# Variants of a helical minibinder against a YopX domain protein

The target was a bacterial YopX protein domain-containing protein, possibly a single domain of it.

Target sequence: MKSSRISFEVDVEQYEVGKNMEDGFELWSDVVTKGWIVTDFLVKITREDGSIVCPYIVHRRGRTFIGNGDYVITEADGSKHVCGADKVWNRYAKPDNA

Starting design: SNYSRRELRFIIFRAIAIMLKDLNKKGVISQKEFNELLKELWKFGEGSMEALNKLIAVIRKYRGNFSKEEFDRLMRLYKEYQ

Predicted structure:
């Protein structure tokens, strides 16, 4: 007997500052001093007080910082993850009229 | 050296970031000054030599706040990167 896997819709949206798409922010000064992150690809936001912050998405394995051009994927259960622009349409079907 | 120009830029970038953060934690530079210097660090990360020269000038100004080893290492890296 053959069957098929049940498919679920996901929300696929390119990250934009001000659309409340992130789970949090970390000071860029902390990000750049903590390790192995190549910071020239991260989204950086200058706040009114002059501080620079990096948005991130929280998932069960930890945090993923959002890079320039990245997409935020929201699963049916509300969980989120990040997908680069170079891979997003290899992994997800483009909306018909998007 | 063994490093590409991009790798050397990253090494210098991170060294400066750590040094500036330390100055701010110690109260040697204000939060406003630190935020302004982080904008220069951002420009250097994008490849700006003008930004690097400004950052090095700041590190020289506060050289007494760093060990000789830490300061001399940065100066050697800076000379190589030019």

The starting design was a helical minibinder of 82 residues. It could not be placed on the target with confidence, so none of its residues had assignable contacts. All structures here were modelled, and every binding outcome was a prediction drawn from them, not a measurement. Each trial was made on the best design so far, called the parent, and compared with it. Edited residues always belong to the binder.

## Trial 1

The edit was asparagine in place of Trp42, a helix 2 residue with no assignable partner. With asparagine introduced, the complex was predicted to be weaker. The pose stayed uncertain, though losing a large aromatic side chain may have removed useful packing surface.

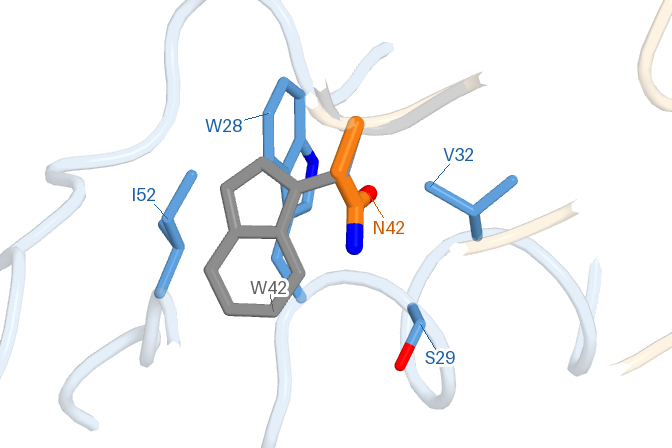
Asparagine in place of Trp42, with the parent laid onto the new pose, the old side chain gray, the new one orange, and target Trp28, Ser29, Val32 and Ile52 blue. The close-ups each come from a single predicted structure, whose polar contacts are dashed; the text goes by what most predictions agree on, which may be fewer bonds.

## Trial 2

Tyrosine went in place of Phe10 in helix 1 and histidine in place of Leu38 in helix 2, neither position having known contacts. Following these edits, the target was expected to be bound less well than by the parent. No reliable pose emerged. Both edits made a nonpolar site more polar, but their effects could not be separated.

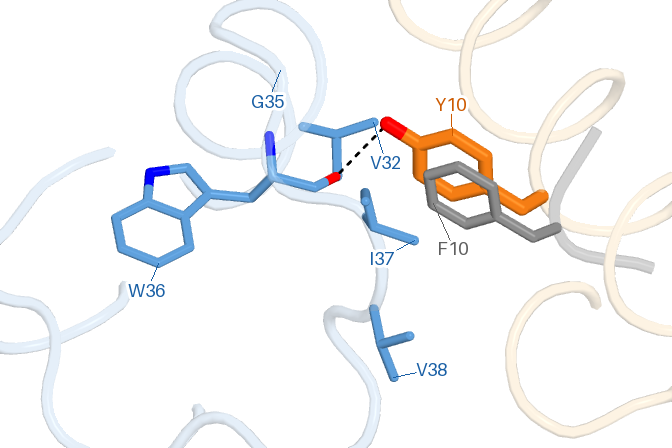
Tyrosine in place of Phe10, with target Val32, Trp36, Ile37 and Val38.

## Trial 3

The edits were leucine in place of Trp42 and, in helix 3, glutamate in place of Asn53, both without defined partners. This variant reduced predicted binding relative to the parent. Its placement was unresolved, and either the smaller side chain or the new negative charge could have been responsible.

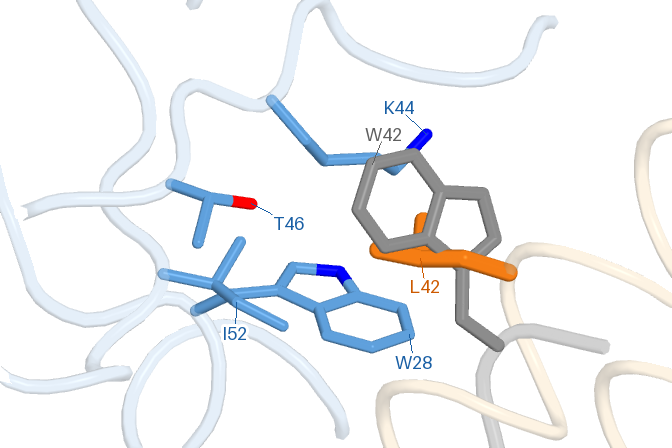
Leucine in place of Trp42, with target Trp28, Lys44, Thr46 and Ile52.

## Trial 4

Helix 1 received glutamate in place of Arg14 and glycine in place of Ala17, whose contacts were unknown. The mutant was expected to bind less avidly than the parent. Glutamate reversed a charge and glycine tends to loosen helices, but there was no dependable pose to support either explanation.

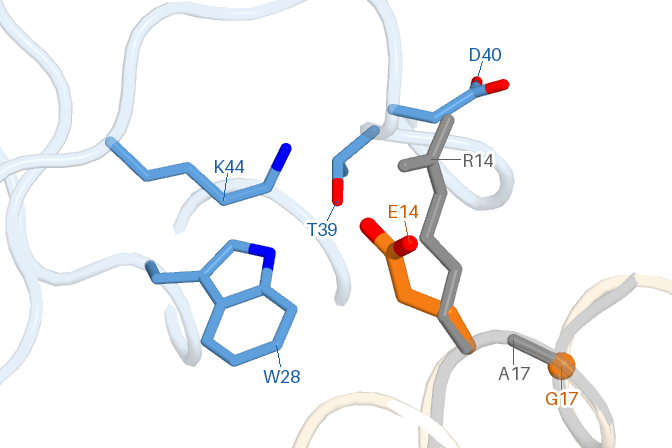
Glutamate in place of Arg14 and glycine in place of Ala17, with the parent laid onto the new pose and target Trp28, Thr39, Asp40 and Lys44.

## Trial 5

Glycine went in place of Arg6 in helix 1 and tyrosine in place of Leu38, neither with established contacts. With both introduced, the modelled complex was weaker. Its geometry remained doubtful; a less stable helix and an awkwardly bulky ring were both possible causes.

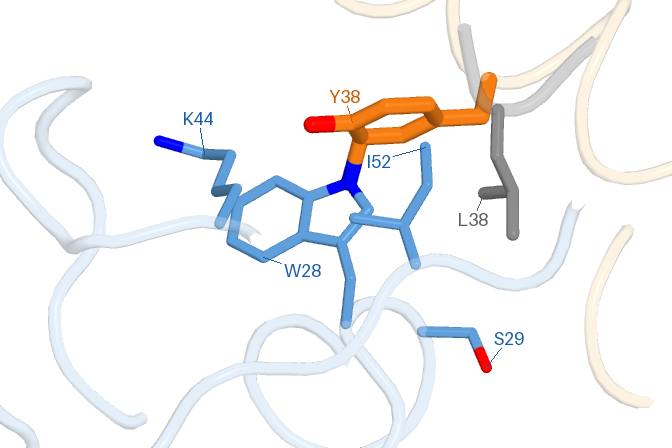
Tyrosine in place of Leu38, with target Trp28, Ser29, Lys44 and Ile52.

## Trial 6

The edit was lysine in place of Ala17, which had no assignable partner. Following it, the target was predicted to be bound less well than by the parent. A long, charged side chain may have fitted poorly where a methyl group had been, though no trustworthy pose showed this.

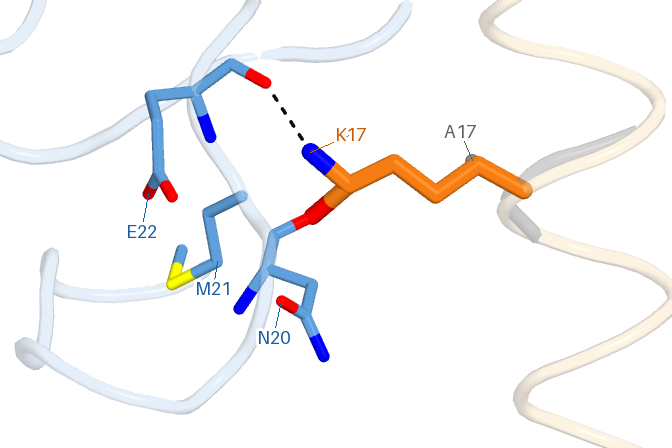
Lysine in place of Ala17, with the parent laid onto the new pose and target Asn20, Met21 and Glu22.

## Trial 7

Helix 2 received phenylalanine in place of Leu41, whose contacts were undefined. The variant lowered predicted binding relative to the parent, and its pose was uncertain. Since the site stayed nonpolar, the size or shape of the ring was the likelier problem.

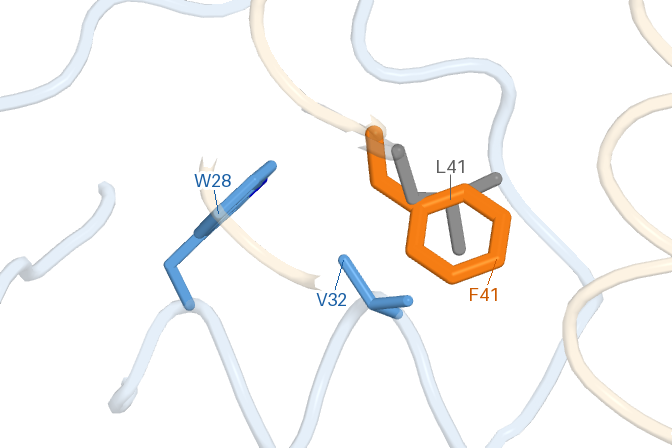
Phenylalanine in place of Leu41, with the parent laid onto the new pose and target Trp28 and Val32.

## Trial 8

The edits were tyrosine in place of Phe13 in helix 1 and serine in place of Leu41, both without known partners. The mutant was expected to bind less avidly than the parent. It found no settled placement. Small, polar serine may have sacrificed packing, but this trial alone could not separate the edits.

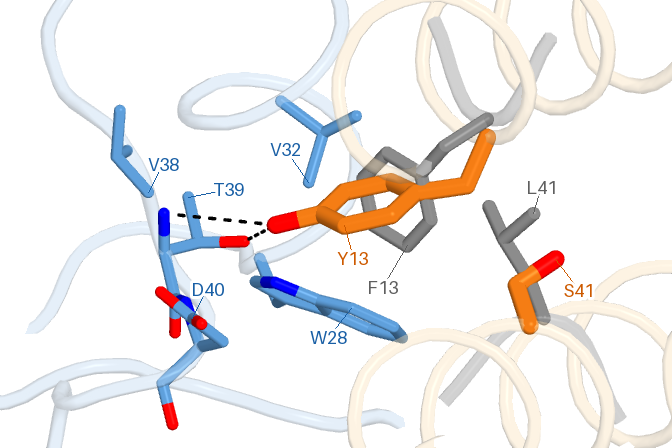
Tyrosine in place of Phe13 and serine in place of Leu41, with target Trp28, Val32, Val38 and Asp40.

## Trial 9

Tyrosine went in place of Phe13 alone, a residue whose contacts were unresolved. With it introduced, the complex was predicted to be about as tight as before, and the parent was kept. The pose remained unclear, but the apparent tolerance of the added hydroxyl pointed to Ser41 as the liability in trial 8.

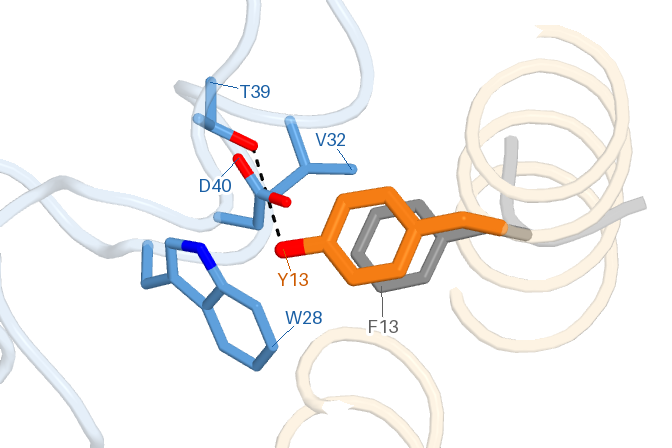
Tyrosine in place of Phe13, with target Trp28, Val32, Thr39 and Asp40.

## Trial 10

The edit was valine in place of Leu38, which had no defined partner. Following it, the target was expected to be bound less well than by the parent. No reliable contacts explained this, although valine has less reach than leucine and its branching near the backbone suits helices less.

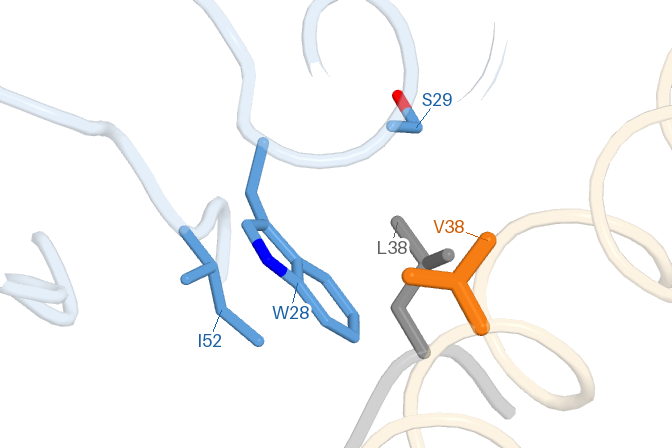
Valine in place of Leu38, with target Trp28, Ser29 and Ile52.

## Trial 11

Glutamate went in place of Arg14 alone, a residue without established contacts. The variant reduced predicted binding relative to the parent and could not be placed reliably. The charge reversal was thus unfavorable even without the glycine of trial 4, perhaps through repulsion by acidic target residues.

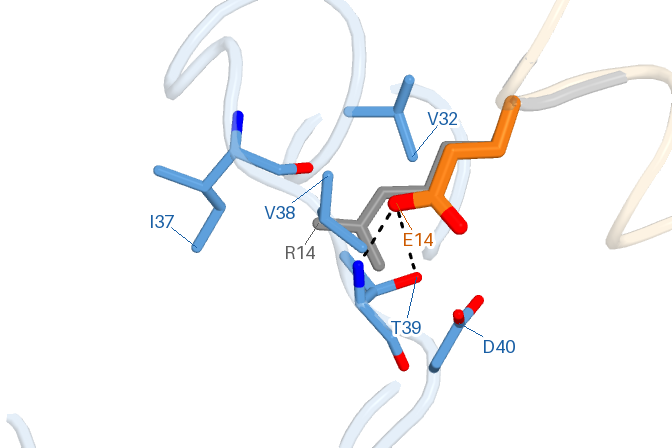
Glutamate in place of Arg14, with the parent laid onto the new pose and target Val32, Ile37, Val38 and Asp40.

## Trial 12

The edit was methionine in place of Leu38, whose partners were unknown. The mutant was expected to bind far more avidly than the parent, and it became the new parent.

The binder now had a credible pose, with Met38 resting against Trp28 and Ser29 in a target helix. Methionine is nonpolar, unbranched and flexible, and its sulfur pairs well with aromatic rings. It probably fitted this surface better than branched leucine or valine. The rigid histidine and tyrosine may also have fitted poorly, though each had been tried only with another edit.

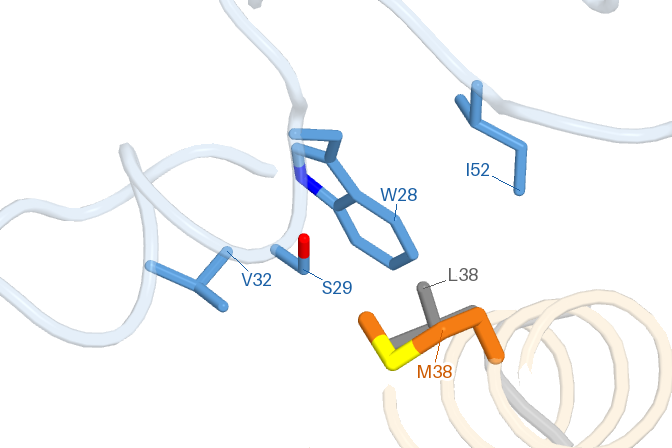
Methionine in place of Leu38, with target Trp28, Ser29, Val32 and Ile52.

## Trial 13

Threonine went in place of Lys21 and leucine in place of Trp42. From helix 1, Lys21 had formed a salt bridge with target Asp30 and both hydrogen-bonded to and leaned on target Thr33. Trp42 had lain against target Trp28, Lys44 and Ile52.

With these edits introduced, the predicted complex was far weaker. The pose became uncertain again. Removing a charge pair and a broad aromatic surface together probably left too little to orient the binder, but neither edit could be blamed alone.

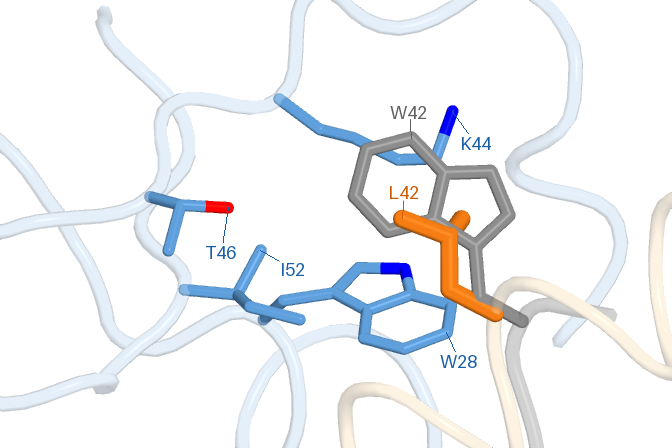
Leucine in place of Trp42, with target Trp28, Lys44, Thr46 and Ile52.

## Trial 14

Proline went in place of Phe13 and lysine in place of Arg14. Phe13 had packed against target Trp28 and Val32, while Arg14 had hydrogen-bonded to the backbone of target Thr33 and Gly35.

Following these edits, the target was predicted to be bound far better than by the parent, and both were carried forward with Met38. Pro13 only grazed target Val32, and Lys14 rested on target Thr33. Elsewhere, binder Arg9 gained a salt bridge with target Asp40, binder Lys21 gained packing against target Ser29, and binder Leu41 met target Trp28. Binder Asn35 lost its contact with target Ser51.

Proline usually disturbs a helix. Here, removing the bulky ring or bending helix 1 may have let neighboring residues settle onto the target, although this trial did not isolate either edit.

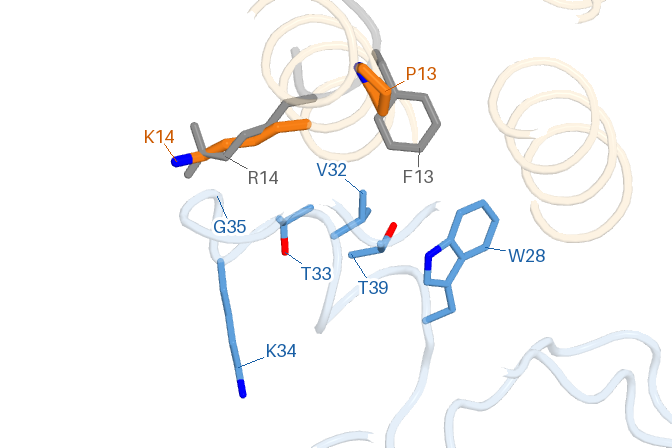
Proline in place of Phe13 and lysine in place of Arg14, with target Trp28, Val32, Thr33 and Gly35.

## Trial 15

Helix 2 received isoleucine in place of Trp42 and asparagine in place of Gly45. Trp42 had covered target Trp28, Lys44 and Ile52, and Gly45 had just brushed target Asp40.

The variant greatly reduced predicted binding relative to the parent. Ile42 kept the same partners, while Asn45 hydrogen-bonded to target Thr39 and pressed against target Asp40, so the contacts did not explain the loss. Isoleucine may have covered the patch less fully, or asparagine may have crowded the interface.

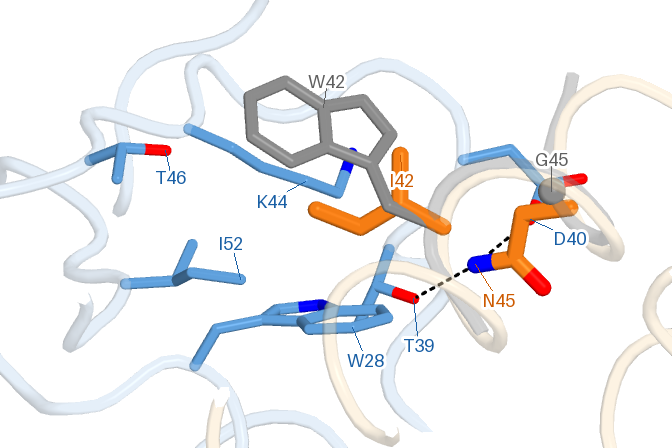
Isoleucine in place of Trp42 and asparagine in place of Gly45, with target Trp28, Thr39, Asp40, Lys44 and Ile52.

## Trial 16

The edits were asparagine in place of Lys21 and leucine in place of Trp42. Lys21 had paired with target Asp30, hydrogen-bonded to target Thr33 and leaned on target Ser29. Trp42 had spanned target Trp28, Lys44 and Ile52.

The mutant was expected to bind far less avidly than the parent. Leu42 kept tryptophan's partners, but Asn21 scarcely reached target Ser29 and Thr33. The salt bridge to target Asp30 disappeared, as did that between binder Arg9 and target Asp40. New packing of binder Ala17 against target Val32 and binder Lys39 against target Gly50 did not compensate. The lost charge pairs were a plausible cause, though the smaller side chain at position 42 may have contributed.

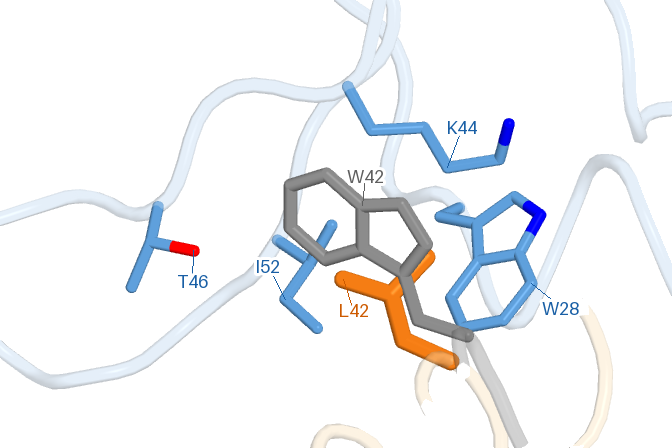
Leucine in place of Trp42, with target Trp28, Lys44, Thr46 and Ile52.

## Trial 17

The edit was arginine in place of Lys14, which had rested on target Thr33. With arginine introduced, the predicted complex was essentially no different in strength, and the parent was kept. Arg14 packed against the same threonine without recovering its earlier backbone hydrogen bonds. Since either basic residue served, the gain in trial 14 probably came mainly from Pro13.

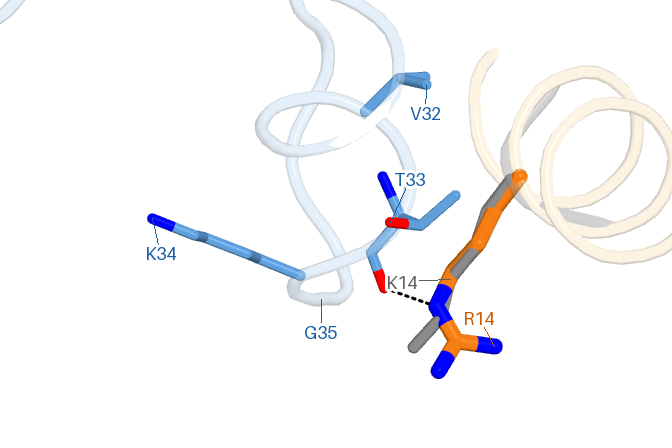
Arginine in place of Lys14, with target Val32, Thr33, Lys34 and Gly35.

## The final design

The best design was that of trial 14, carrying proline in place of Phe13, lysine in place of Arg14 and methionine in place of Leu38. Its interface was modelled with confidence, and it was predicted to bind far better than the start.

Final sequence: SNYSRRELRFIIPKAIAIMLKDLNKKGVISQKEFNELMKELWKFGEGSMEALNKLIAVIRKYRGNFSKEEFDRLMRLYKEYQ

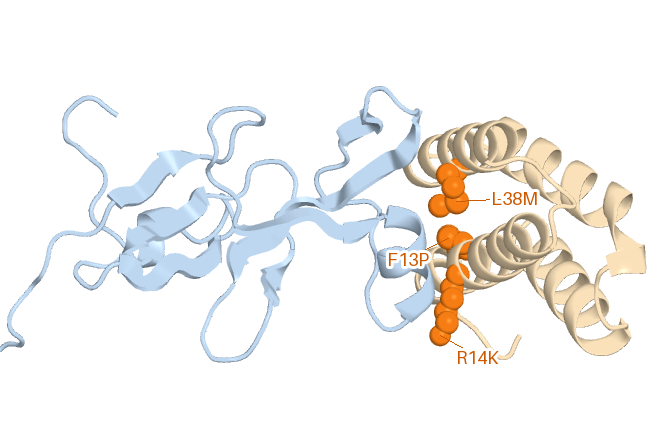
The whole final complex, with the target pale blue, the binder pale orange and the side chains that differ from the start as orange spheres.

## What this target wants from a binder

The predictions favored nonpolar packing around target Trp28, supplied by binder Met38, Leu41 and Trp42, with the tryptophan also reaching target Lys44 and Ile52. Flexible methionine was the best residue tried at position 38. Along the same helix, binder Phe34 lay against target Ser29, while binder Asn35 touched target Gly50 and hydrogen-bonded to the backbone of target Asp49.

On helix 1, the favored design used long basic side chains: Arg9 for target Asp40, Lys21 for target Asp30, and lysine at position 14, where arginine did about as well, against target Thr33. Binder Phe10 and Ile18 added packing against target Val38 and Thr33, respectively. With Met38 present, proline appeared preferable to phenylalanine at position 13, despite touching the target less.

The predictions argued against glutamate at binder position 14, lysine at 17, valine at 38, phenylalanine or probably serine at 41, and asparagine at 42, all tried where the pose was uncertain. Every variant lacking Trp42 or Lys21 also fared worse, so the predictions favored keeping both, although Lys21 was only ever replaced together with Trp42.